Scientist: How does a binder grip a patch where greasy side chains lie among carboxylates and exposed backbone? That is the problem posed by this site on esterase YqiA from Orbaceae.

The target sequence is MPTLLYLHGFDSSPGAKKAELLKTWIAENRPDIELLIPQLPFYPEQVAHFLEELMFDRIGEEIGIIGASLGGFYATWLSQCFMLPAVVINPLVHPAEYLIEYLDKPYQSRQGEVVILTHQHLDDFQVLQLPRIEAPDLIWLLAQTGDEVLPYQQAVEYYALCRQTIESGGNHSFAGFENYIPEVINFLGL

The starting binder, an 86-residue miniprotein, is MSEEELLQKAFFPRLKGIPVPEELLERFIEVRRKGGEWEEAEEVLEEIAKFYGQEQFVKSLVSMAKRKGISFEEVLEKVEKKEEER

Colleague: Every structure and outcome here is inferred by computation, and none is measured. Each round alters the template, meaning the best binder so far.

Scientist: Take F57R. The binder's Phe57, in helix 4, lies against target Phe82 and Met83. Tighter or looser binding?

Colleague: Much tighter, by prediction, so this becomes the template. Arg57 keeps those contacts and hydrogen-bonds to the backbone of Phe82. Its long stem probably replaces the ring's packing while its tip satisfies a carbonyl.

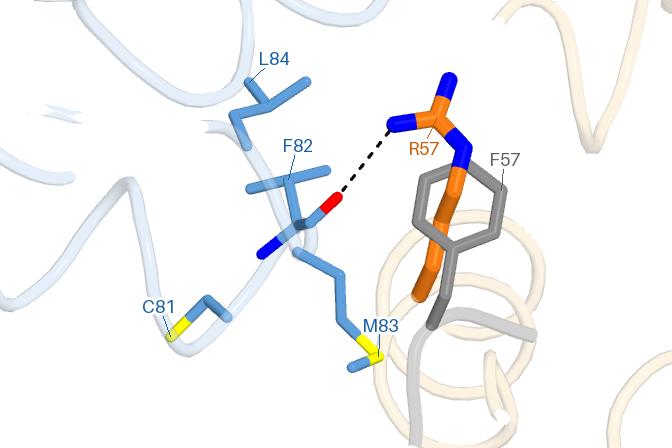
F57R near target Phe82 and Met83, with the old side chain gray, the new one orange and target residues blue. The close-ups each come from a single predicted structure, whose polar contacts are dashed; a bond that most other predictions lack is treated as absent in the text.

Scientist: Loop residue Arg14 touches target Pro85 and hydrogen-bonds to the backbone of Ile63 and Leu188. Lys78, in helix 5, rests on target Phe56, Asp57 and Ile59. Are R14L and K78L likely to reinforce the interaction?

Colleague: No, they likely undermine it badly. Leu14 meets target Leu84 without those hydrogen bonds, and Leu78 only grazes Phe56. Lost reach and polarity could matter at either position.

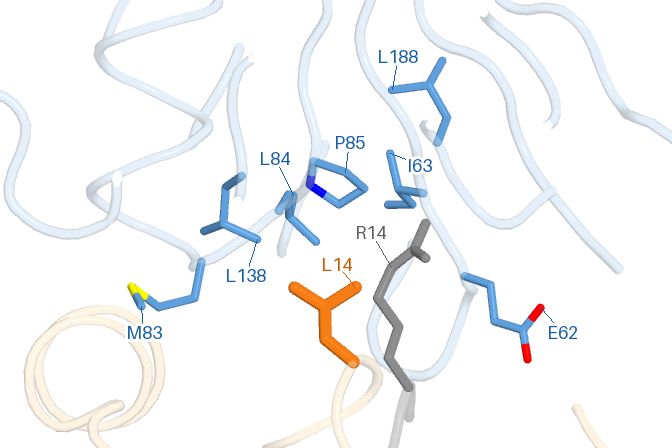
R14L near target Ile63, Leu84, Pro85 and Leu188.

Scientist: Lys9, in helix 1, touches target Gly60, and Arg57 holds the Phe82 backbone. Would K9F with R57H be worth keeping?

Colleague: No, predicted binding declines steeply. The binder cannot be placed reliably, so contacts offer no explanation, and neither substitution can be singled out.

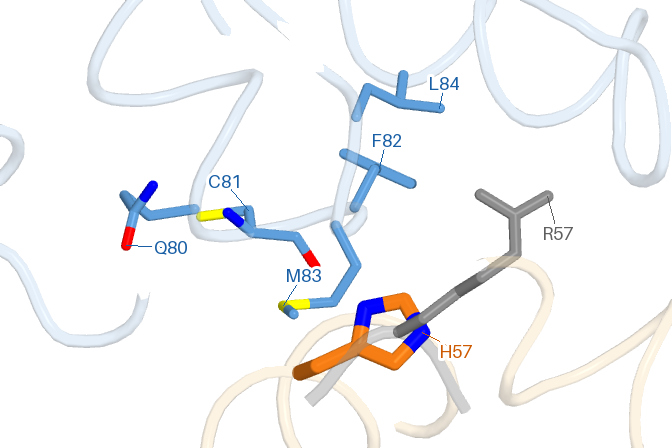
R57H near target Phe82 and Met83.

Scientist: Loop residue Lys16 forms a salt bridge with target Glu62. Does K16N reduce affinity?

Colleague: Yes, it reduces the computed affinity. Asn16 finds no lasting partner, presumably because it is short and uncharged.

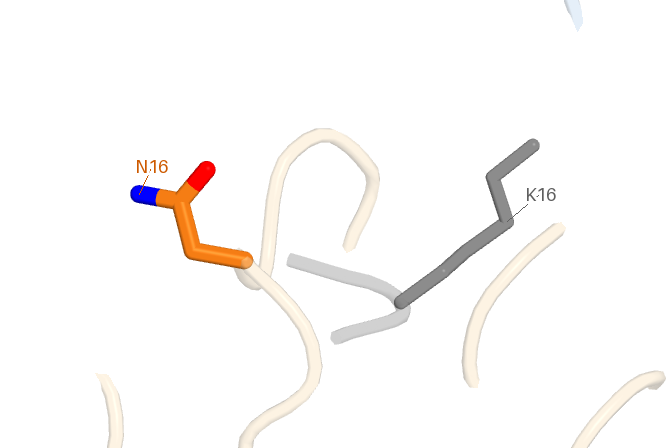
K16N, with the old binder laid onto the new pose and no target residue close enough to draw.

Scientist: Ser60, in helix 4, hydrogen-bonds to the backbone of target Cys81 and touches Phe82. Is S60T an upgrade or a downgrade?

Colleague: A predicted upgrade, and the new template. Thr60 keeps the bond and now nestles against Cys81 as well as Phe82. The added methyl seems to fill space without sacrificing the hydroxyl.

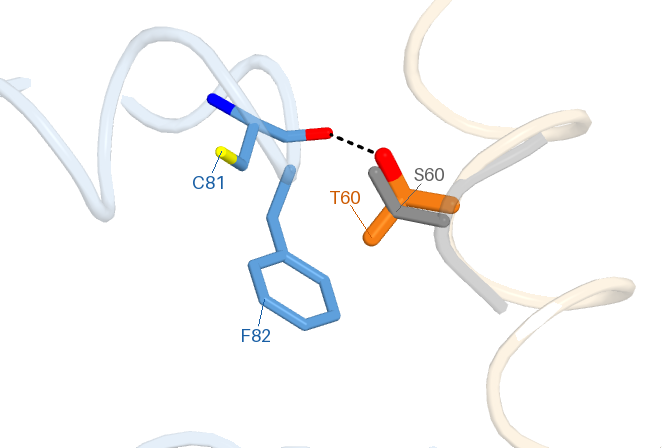
S60T beside target Cys81 and Phe82.

Scientist: Met64, in helix 4, contacts target Glu52, Phe56 and Phe82, while loop residue Ile70 touches Phe56. Tighter or looser after M64L and I70V?

Colleague: Tighter in the model, and both join the template. Each keeps its partners, and the binder's Val75 now reaches Phe56. Compact side chains may fit better around that ring, though the credit belongs to the pair.

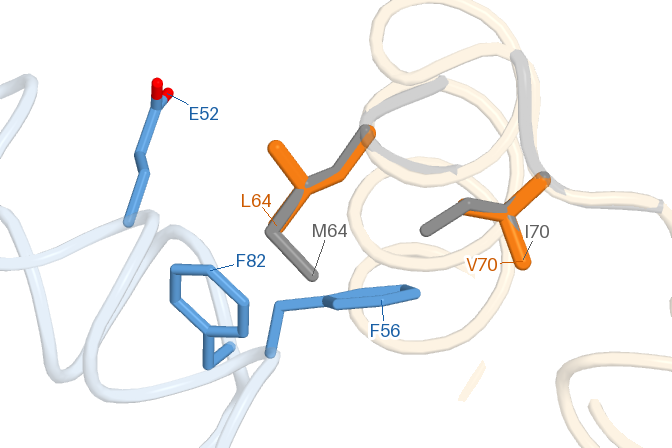
M64L and I70V around target Glu52, Phe56 and Phe82.

Scientist: Arg57 bonds to the target's Phe82 backbone, and Arg67, also in helix 4, pairs with target Glu52. Do R57K and R67Q reinforce the interaction?

Colleague: No, they are expected to undermine it severely. Lys57 still lies on Phe82 and Met83 but lacks the hydrogen bond, and Gln67 loses the salt bridge. Either loss could be responsible.

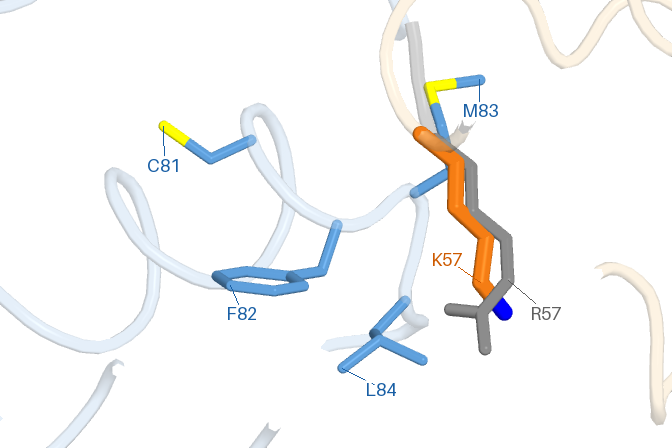
R57K near target Phe82 and Met83.

Scientist: Leu61, in helix 4, sits against target Ile59 and Phe82. Would L61I be worth adopting?

Colleague: Not especially; modelled binding barely changes, so leucine stays. Ile61 has the same partners, although the binder's Lys78 slips off Phe56. This hydrophobic spot apparently accepts either shape.

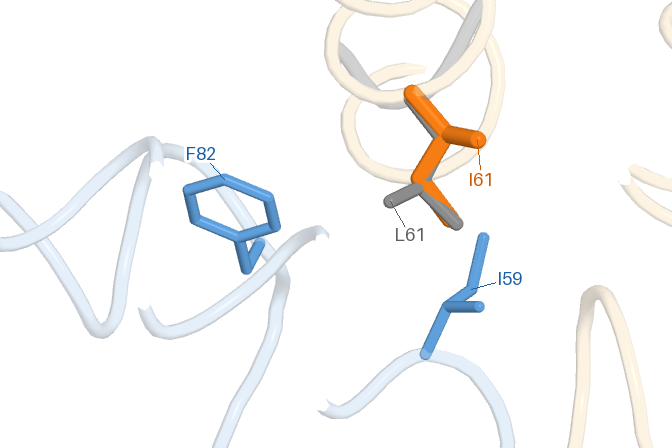
L61I beside target Ile59 and Phe82.

Scientist: Back to Lys16 and its bridge to target Glu62. Does K16R reduce affinity?

Colleague: No, predicted affinity is about the same, and so the template stands. Arg16 keeps the bridge. Together with the asparagine result, that suggests a long, positive side chain is what counts.

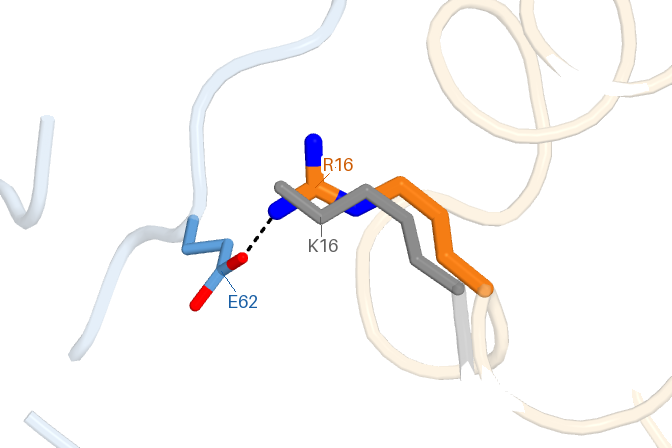
K16R beside target Glu62.

Scientist: The binder's terminal Arg86 just brushes target Met1. Is R86I an upgrade or a downgrade?

Colleague: Neither; the prediction is a sideways move, and arginine stays. Ile86 makes no consistent contact, so this end probably contributes little.

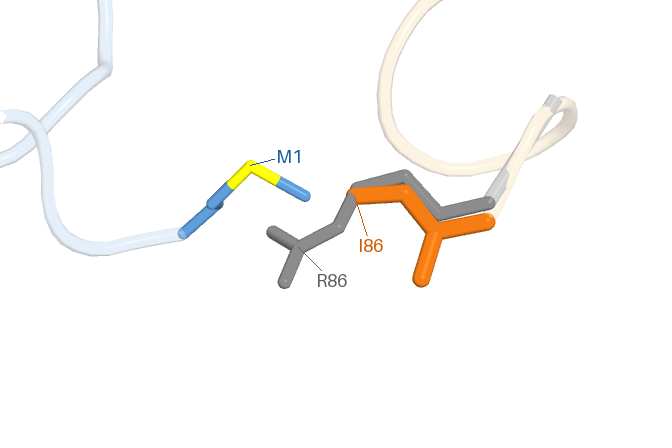
R86I near target Met1.

Scientist: Ala10, in helix 1, lightly touches target Ile59 and Gly60. Tighter or looser with A10H?

Colleague: Far looser, as computed. His10 presses on Ile59, but the binder's Leu64 loses Phe82 and its Lys78 loses Asp57. The ring may be too bulky, disturbing the fit farther along.

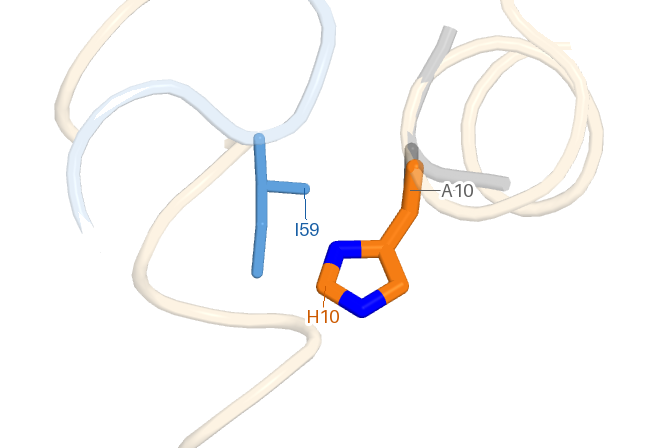
A10H beside target Ile59.

Scientist: In helix 4, Gln56 touches target Cys81 and Met83, and Ala65 touches target Phe56. Are Q56R and A65Y likely to reinforce the interaction?

Colleague: No, they likely undermine it. Arg56 retains only Met83. Tyr65 still meets Phe56, but the binder's Leu64 and Val75 lose it. Crowding by tyrosine is plausible, though the arginine could also be responsible.

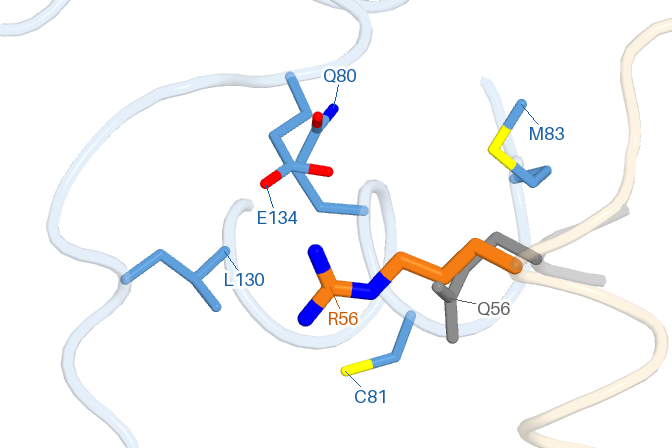
Q56R near target Cys81 and Met83.

Scientist: Gln54, in the same helix, rests on target Met83. Would Q54R be worth keeping?

Colleague: No, binding is predicted to decline. Arg54 still rests on Met83, so the contacts leave this unexplained.

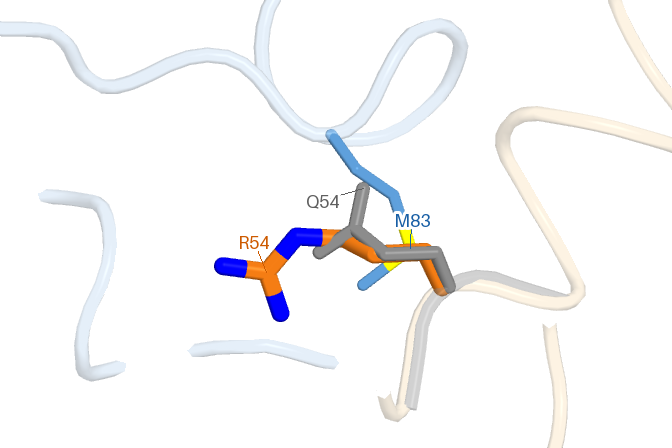
Q54R beside target Met83.

Scientist: Thr60 bonds to the target's Cys81 backbone. Lys82, in helix 5, bonds to the backbone of target Asp57 and Ile59 and pairs with Glu61. Do T60V and K82M reduce affinity?

Colleague: Yes, sharply, in the model. Val60 keeps only Phe82, Met82 merely leans on Glu61, and the binder's Leu64 and Lys78 lose Phe56. Both substitutions roughly preserve size while removing hydrogen-bond donors, which probably explains their joint cost.

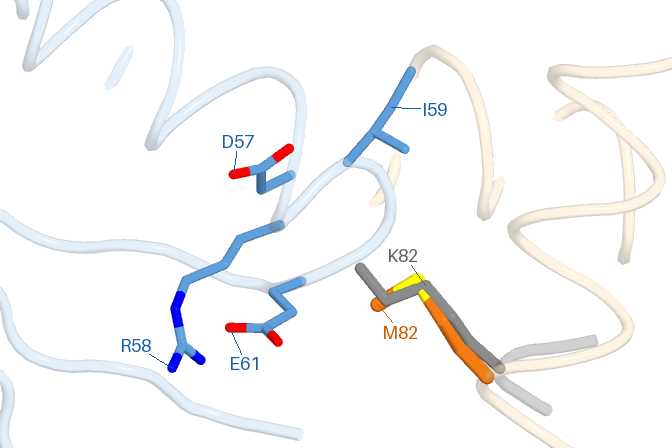
K82M near target Asp57, Ile59 and Glu61.

Scientist: Lys9 lies against target Gly60. Is K9R an upgrade or a downgrade?

Colleague: Neither, by prediction, so lysine remains. Arg9 only skims Gly60, suggesting that close packing there matters little.

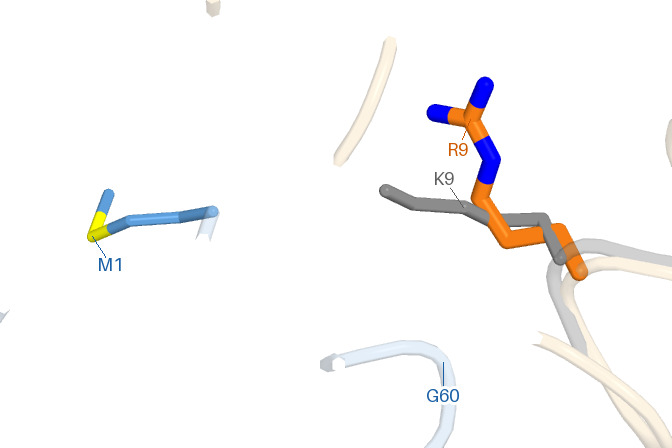
K9R near target Met1 and Gly60.

Scientist: Arg67 has its salt bridge to target Glu52. Tighter or looser after R67Y?

Colleague: Much looser, the model indicates. Tyr67 lies against target Glu52 and Trp77, the binder shifts, and its Pro13 leaves Gly60 and Glu61. Ring packing seems a poor replacement for the charge pair, which glutamine also lacked.

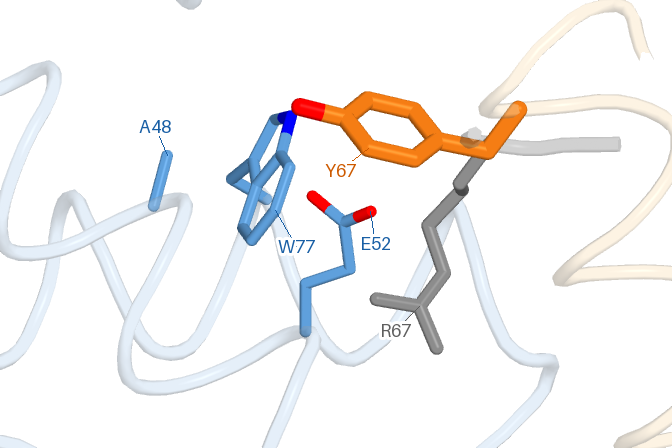
R67Y near target Glu52 and Trp77, with the old binder laid onto the new pose.

Scientist: In this template, Arg14 touches target Pro85 and bonds to the Leu188 backbone. Is R14V likely to reinforce the interaction?

Colleague: No, it likely undermines it. Val14 only brushes target Met83, Leu84 and Pro85, and neighboring Pro13 loses its contacts. Like leucine, valine has no donor to offer that backbone, a probable reason.

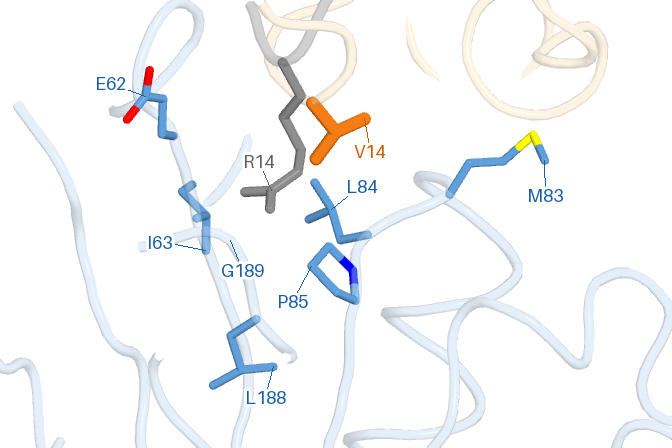
R14V near target Met83, Leu84, Pro85 and Leu188.

Scientist: Glu55, in helix 4, grazes target Met83, while Leu64 contacts Glu52, Phe56 and Phe82. Would E55M with L64M be worth keeping?

Colleague: No, expected binding falls steeply, and no dependable pose emerges to explain why. Earlier templates docked with Met64, so its return alone is a doubtful explanation.

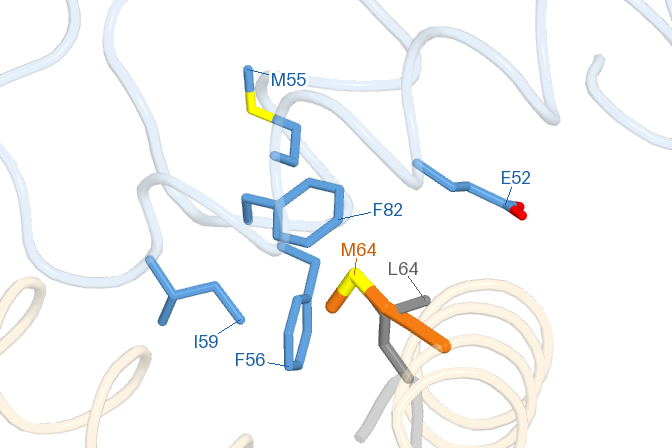
L64M near target Glu52, Phe56 and Phe82.

Scientist: Which design comes out best overall?

Colleague: The template carrying F57R, S60T, M64L and I70V. It is predicted to bind far better than the start, with a confidently modelled interface.

Its sequence is MSEEELLQKAFFPRLKGIPVPEELLERFIEVRRKGGEWEEAEEVLEEIAKFYGQEQRVKTLVSLAKRKGVSFEEVLEKVEKKEEER

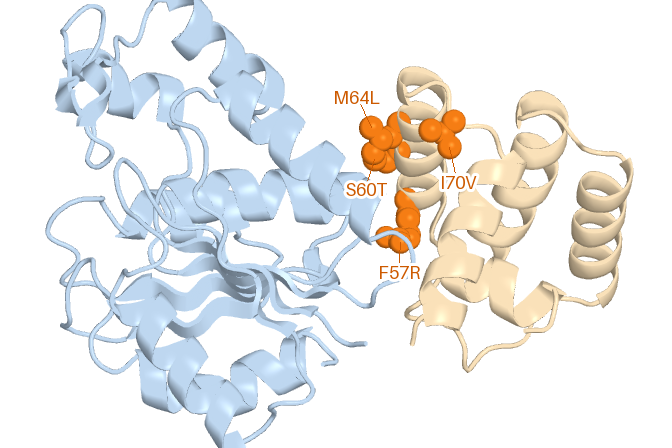
The final complex, with the target pale blue, the binder pale orange and side chains that differ from the start as orange spheres.

Scientist: So what does this target want from a binder?

Colleague: The predictions favor a snug hydrophobic center with well-placed polar groups around it. The binder's Leu64 and Val70 cover target Phe56, and leucine or isoleucine at 61 covers Ile59 and Phe82. Arg57 and Thr60 combine packing with hydrogen bonds to the target backbone at Phe82 and Cys81, and Arg14 reaches the backbone at Leu188.

They also favor positive partners for the target's carboxylates: lysine or arginine at 16 for Glu62, and Arg67 for Glu52. Lys78 and Lys82 look worth retaining, though each was changed only alongside another substitution.

They disfavor trading these donors and charges for nonpolar side chains, a ring at 10, arginine at 54 and, less certainly, bulk at 65. Even beside a greasy patch, they favor side chains that can both pack and hydrogen-bond.